# Tuning an antibody against a bacterial DUF3010 protein

A phenylalanine sat in a loop of our target, a bacterial DUF3010 domain-containing protein, with an aspartate next door and a largely polar helix alongside. An antibody Fv was modelled against that surface. Every structure and binding effect here was inferred by computation, not observed.

The target: MKVIAIDIDSSRVIIYAIELLDDGTISNITGDFKSITIKDDYDNSEIREFQSTIHSFFDNLNPTKIAVLKRMTKGKFAASPVSFKLEGLIQCYQNCDVQFVSPLTLNAFYKKNVSTIELQNKYQTNAARLAQYLIS

The starting antibody: VH: EVQLVQSGAEVKKPGSSVKVSCKASGYNNMLLFLHWVRQAPGQGLEWIGEINTYYLDTKYNQKFKDRATLTVDKSTSTAYMELSSLRSEDTAVYYCARRGFDYVSRALLVWGQGTLVTVSS VL: DIQMTQSPSSVSASVGDRVTITCKASQSISNYLAWYQQKPGKSPKLLIYKNEPADSGVPSRFSDSGSGTDFTLTISSLQPEDFATYFCQQYYSSTWTFGGGTKVEIK

With each chain numbered sequentially, not by an antibody scheme, that phenylalanine was target Phe33. Heavy-chain Met30 and Phe101 rested against it, while heavy-chain Arg98 paired with target Asp32. Along the helix, heavy-chain Arg99, Tyr103 and Arg106 met target Glu49.

## Heavy-chain Asn28→Gly/Leu32→Ile

With Asn28→Gly/Leu32→Ile, both in CDR-H1, predicted binding improved. Asn28 had only grazed the target, whereas Gly28 and its neighbour Asn29 made backbone hydrogen bonds to target Asn60, perhaps because glycine freed the loop to turn. Ile32 kept leucine's contact with target Thr53 and added Ser52. Both substitutions were carried forward.

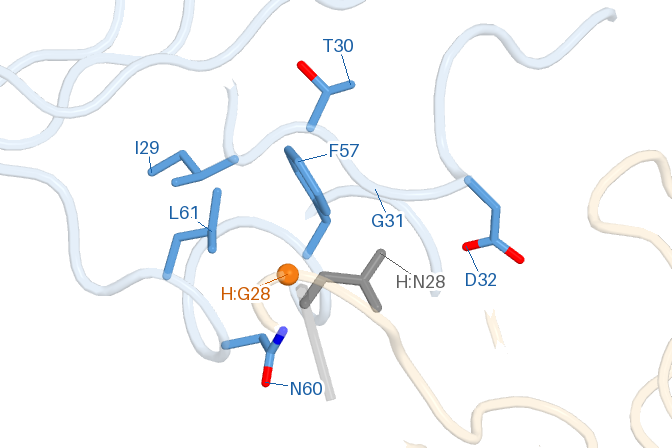
Heavy-chain Asn28→Gly near target Ile29, Thr30 and Asn60, with the old residue gray, the new one orange and the target blue. Each close-up shows one of several predicted models, with close polar atoms joined by dashes; only those that persist from model to model count as bonds in the text.

## Heavy-chain Arg98→Lys

Incorporating Arg98→Lys was predicted to reduce affinity. At this CDR-H3 position, lysine still formed the salt bridge to target Asp32, so charge alone did not explain the difference. Arginine's flat, forked tip may have fitted the carboxylate better, and it stayed.

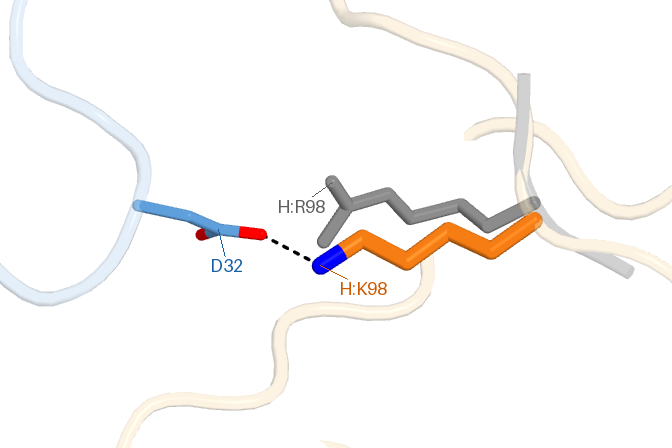
Heavy-chain Arg98→Lys beside target Asp32.

## Heavy-chain Phe101→Leu

Relative to the best design so far, Phe101→Leu made the modelled interaction far weaker. The CDR-H3 ring had lain against target Asp32, Phe33 and Thr53, and leucine reached only Phe33. Heavy-chain Val2, Ile32 and Asp102 also lost contacts, suggesting that the broad ring helped seat the surrounding interface.

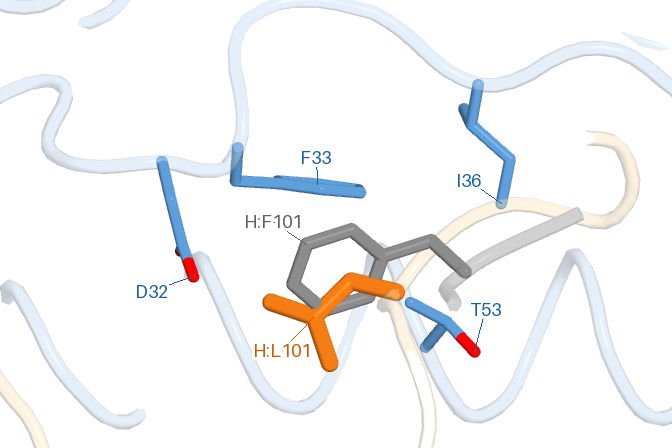
Heavy-chain Phe101→Leu among target Asp32, Phe33, Ile36 and Thr53.

## Heavy-chain Arg98→Gly/Phe101→Pro

For Arg98→Gly/Phe101→Pro, the computed verdict was a large loss. The variant gave up both the arginine that paired with target Asp32 and the ring that covered target Phe33, and no reliable binding pose emerged. Glycine and proline might also have reshaped CDR-H3, but their effects could not be separated.

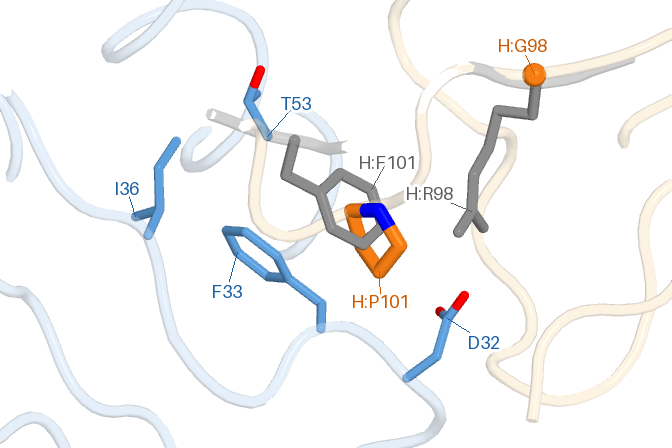
Heavy-chain Arg98→Gly/Phe101→Pro laid onto the earlier design's pose, near target Asp32 and Phe33.

## Heavy-chain Phe33→Trp/Tyr54→Leu

With Phe33→Trp/Tyr54→Leu, predicted binding held about steady. The antibody's own Phe33, in CDR-H1, had leaned on target Glu49, while tryptophan merely brushed Thr53. In CDR-H2, Tyr54 had spanned target Ser52, His55 and Ser56, and leucine retained only Ser56. Other CDR-H1 contacts slipped too, so the thinner interface did not explain the even result. Neither substitution was kept.

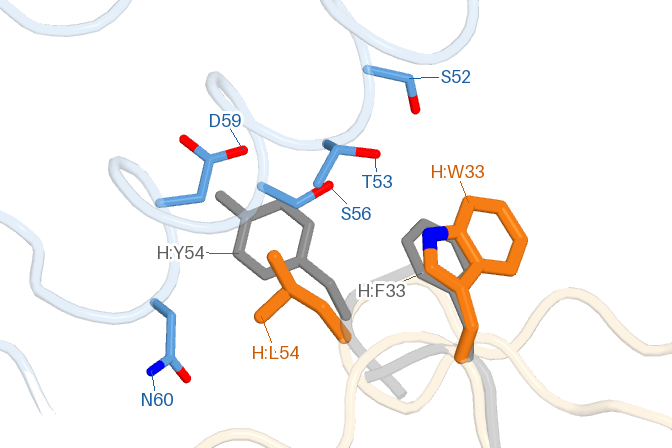
Heavy-chain Phe33→Trp/Tyr54→Leu near target Ser52, Thr53 and Ser56, with the old binder laid onto the new pose.

## Heavy-chain Arg98→Asn

Incorporating Arg98→Asn was predicted to reduce affinity sharply. Short, neutral asparagine lost the salt bridge to target Asp32 and found no lasting partner, while heavy-chain Val2 and Val104 lost packing contacts. Taken with the milder lysine result, this suggested that the position needed both reach and positive charge.

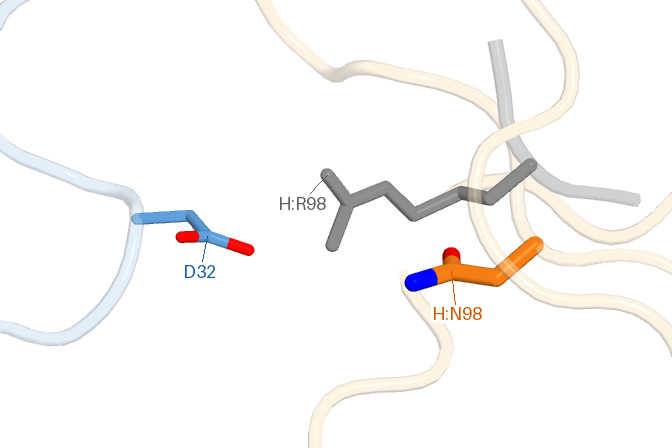
Heavy-chain Arg98→Asn beside target Asp32.

## Heavy-chain Phe33→Trp/Tyr103→Trp

Against the best design so far, Phe33→Trp/Tyr103→Trp weakened the modelled interaction. This time Trp33 stayed on target Glu49 and hydrogen-bonded to Thr53. In CDR-H3, Trp103 kept tyrosine's contacts with target Glu46 and Glu49 but lost Ser45. The larger ring may have sat less comfortably along the helix, although neither substitution was tested alone.

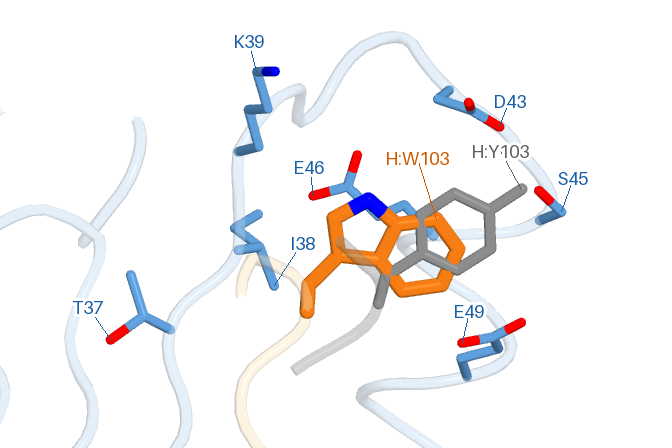
Heavy-chain Tyr103→Trp near target Ser45, Glu46 and Glu49.

## Heavy-chain Met30→Thr

Next came Met30→Thr, and the computed verdict was a loss. Methionine had stretched from CDR-H1 to target Phe33, Ser56 and Phe57, whereas threonine offered just a hydrogen bond to Ser56. Elsewhere, heavy-chain Tyr54 gained a hydrogen bond to target His55, and heavy-chain Asp57 a salt bridge to target Arg48. These polar gains apparently could not replace hydrophobic contact with the aromatic rings.

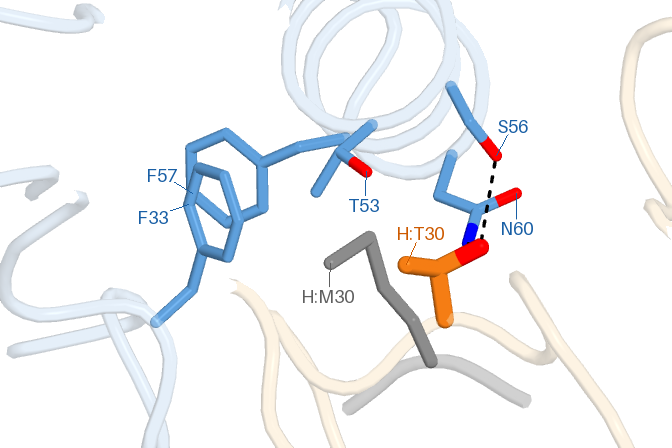
Heavy-chain Met30→Thr among target Phe33, Ser56 and Phe57.

## Heavy-chain Ile32→Leu

With Ile32→Leu, predicted binding weakened. Restoring the starting residue preserved contact with target Thr53 but dropped Ser52. Because heavy-chain Gly28 remained, this variant isolated a benefit of isoleucine, whose branch nearer the backbone probably suited the helix surface.

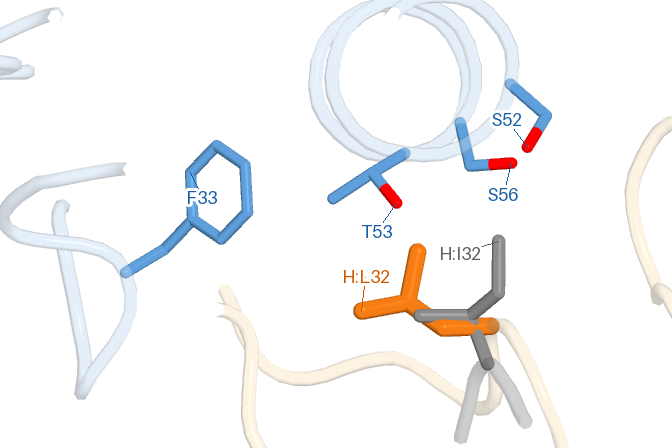
Heavy-chain Ile32→Leu near target Ser52 and Thr53.

## Heavy-chain Phe101→Gln/Asp102→Tyr

Incorporating Phe101→Gln/Asp102→Tyr was predicted to cut affinity severely. Phe101 had covered target Asp32, Phe33 and Thr53, and Asp102 had hydrogen-bonded to the backbone of target Thr37, on a strand. The variant could not be placed with confidence. Either a polar amide replacing the ring or a bulky ring replacing the carboxylate might have been responsible.

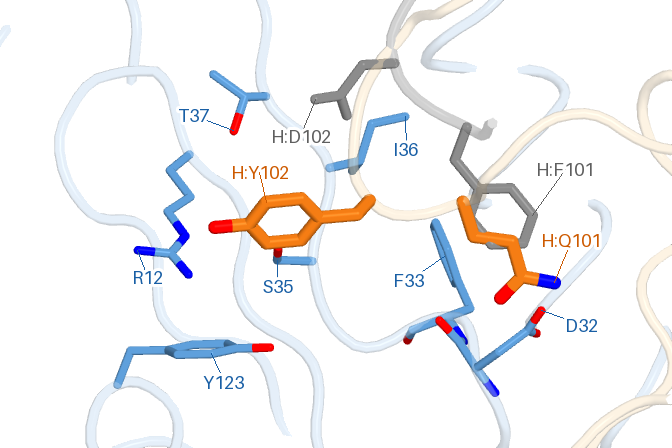
Heavy-chain Phe101→Gln/Asp102→Tyr laid onto the earlier design's pose, near target Asp32, Phe33 and Thr37.

## Heavy-chain Asn52→Ser/Val104→Asn

Relative to the best design so far, Asn52→Ser/Val104→Asn made the modelled interaction stronger. In CDR-H2, Asn52 had scarcely reached target Ser52, and its replacement made no consistent contact. In CDR-H3, Asn104 preserved valine's packing against target Lys39 and added a hydrogen bond to Glu46. An amide plausibly suited those charged surroundings, though its share was not isolated. Both substitutions were carried forward, even though heavy-chain Asn29 lost its bond to target Asn60 and heavy-chain Ile32 its contact with target Ser52.

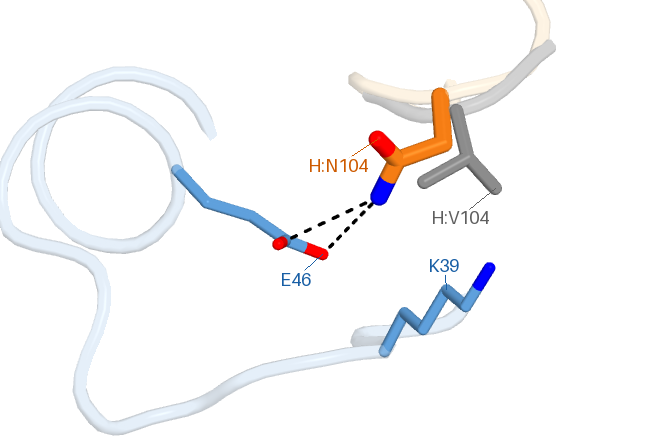
Heavy-chain Val104→Asn beside target Lys39 and Glu46.

## Heavy-chain Met30→Ile

For Met30→Ile, the computed verdict was a loss. Isoleucine held on to target Phe57 and Asn60 but let go of Phe33 and Ser56. Like threonine, it was shorter than methionine and branched near the backbone, so flexible reach seemed to matter as well as hydrophobicity.

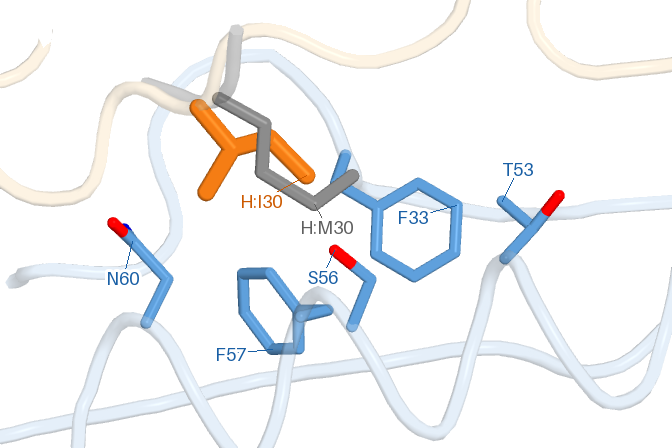
Heavy-chain Met30→Ile among target Phe33, Ser56, Phe57 and Asn60.

## Light-chain Thr95→Pro

With Thr95→Pro, predicted binding improved. Neither residue at this CDR-L3 position touched the target consistently, so direct contact offered no explanation. Elsewhere, heavy-chain Phe33 gained packing against target Thr53, and heavy-chain Tyr27 left target Lys2. Proline may have stiffened its loop and steadied the neighbouring heavy-chain loops. The substitution was carried forward.

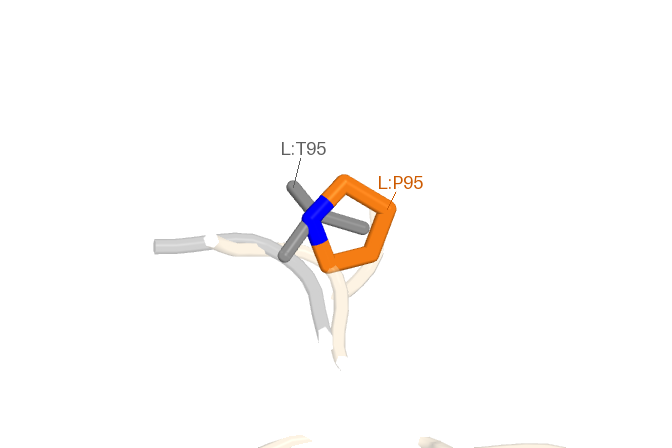
Light-chain Thr95→Pro, with no target residue close enough to be drawn.

## Heavy-chain Tyr55→Glu/Phe101→Leu

Incorporating Tyr55→Glu/Phe101→Leu was predicted to reduce affinity greatly, and it left no dependable pose. Tyr55, in CDR-H2, had rested on target Ser52, His55 and Asp59 and hydrogen-bonded to that aspartate, which glutamate could have repelled. Phe101 had lain on target Asp32 and Phe33. Since leucine there had already been very costly alone, glutamate's contribution remained uncertain.

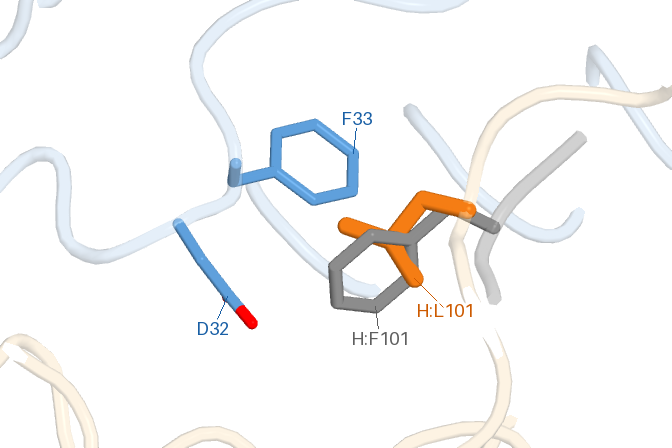
Heavy-chain Phe101→Leu beside target Asp32 and Phe33.

## Heavy-chain Tyr103→Phe

Compared with the best design so far, Tyr103→Phe made the modelled interaction much weaker. The ring still met target Glu46 and Glu49 and lost only Ser45, which hardly accounted for so large an effect. In the starting model, however, Tyr103 had hydrogen-bonded to target Thr53 and the backbone of Glu49 and Phe50. That hinted at a polar role for the hydroxyl, although those bonds were not evident in the best design so far.

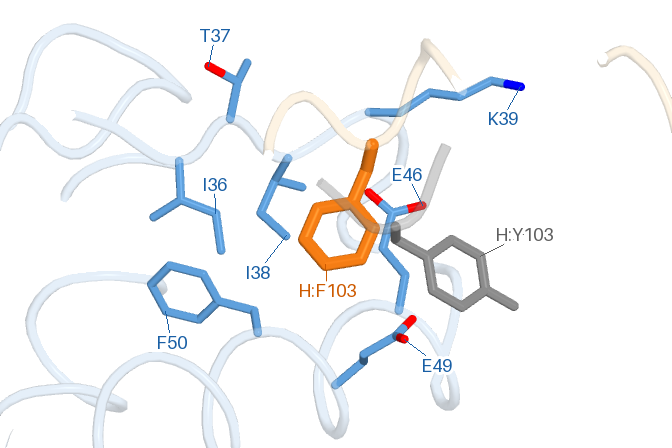
Heavy-chain Tyr103→Phe among target Ile36, Glu46, Glu49 and Phe50.

## Heavy-chain Phe33→Met/Tyr103→Trp

The computed verdict on Phe33→Met/Tyr103→Trp was a large loss. Heavy-chain Phe33 had pressed against target Glu49 and Thr53, while methionine only skimmed Glu49. Trp103 again missed target Ser45. Although heavy-chain Phe101 gained packing, its neighbours Asp102 and Asn104 lost their hydrogen bonds to target Thr37 and Glu46. Tryptophan may have displaced the loop, but either substitution could have contributed.

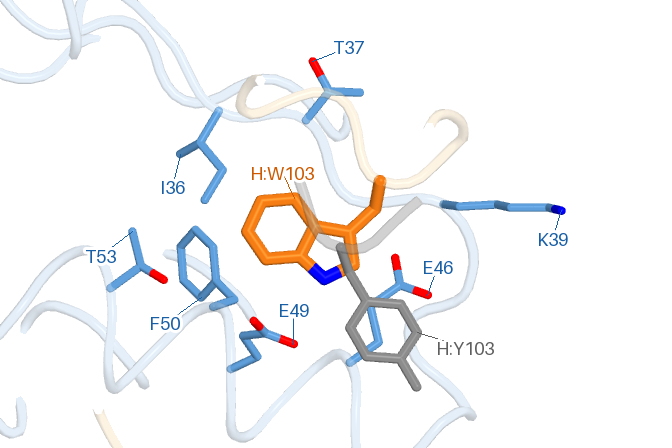
Heavy-chain Tyr103→Trp near target Thr37, Glu46 and Glu49.

## The resulting design and what the target wanted

The best design overall combined heavy-chain Asn28→Gly/Leu32→Ile/Asn52→Ser/Val104→Asn with light-chain Thr95→Pro. It was predicted to bind far better than the start, with a confidently modelled interface.

Its sequence: VH: EVQLVQSGAEVKKPGSSVKVSCKASGYGNMLIFLHWVRQAPGQGLEWIGEISTYYLDTKYNQKFKDRATLTVDKSTSTAYMELSSLRSEDTAVYYCARRGFDYNSRALLVWGQGTLVTVSS VL: DIQMTQSPSSVSASVGDRVTITCKASQSISNYLAWYQQKPGKSPKLLIYKNEPADSGVPSRFSDSGSGTDFTLTISSLQPEDFATYFCQQYYSSPWTFGGGTKVEIK

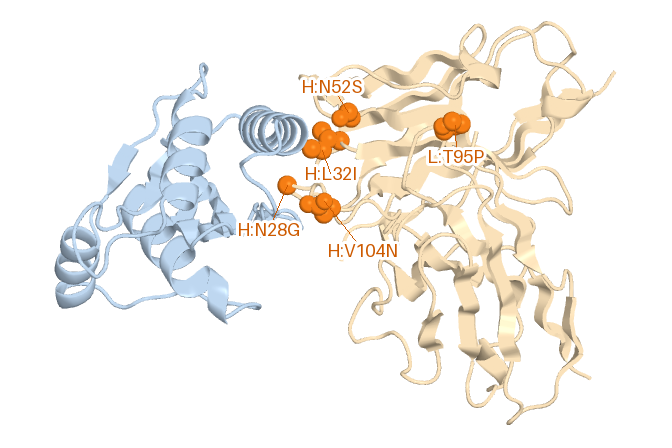
The whole final complex, with the target pale blue, the antibody pale orange and the side chains that differ from the start as orange spheres.

The predictions favored an interface carried by the heavy-chain loops. Around target Asp32 and Phe33, they preferred a long, positive arginine at heavy-chain 98, an aromatic ring at 101 and a flexible methionine at 30. Along the target helix, they preferred tyrosine, hydroxyl included, at heavy-chain 103 and isoleucine over leucine at 32. Heavy-chain Gly28, Ser52 and Asn104 were favored only as members of pairs, while light-chain Pro95 appeared to help indirectly.

The predictions argued against shortening or neutralising heavy-chain Arg98, removing the ring at 101, putting a short, branched residue at 30, or replacing Tyr103 with phenylalanine or, less certainly, tryptophan. At those positions, even conservative substitutions cost predicted affinity.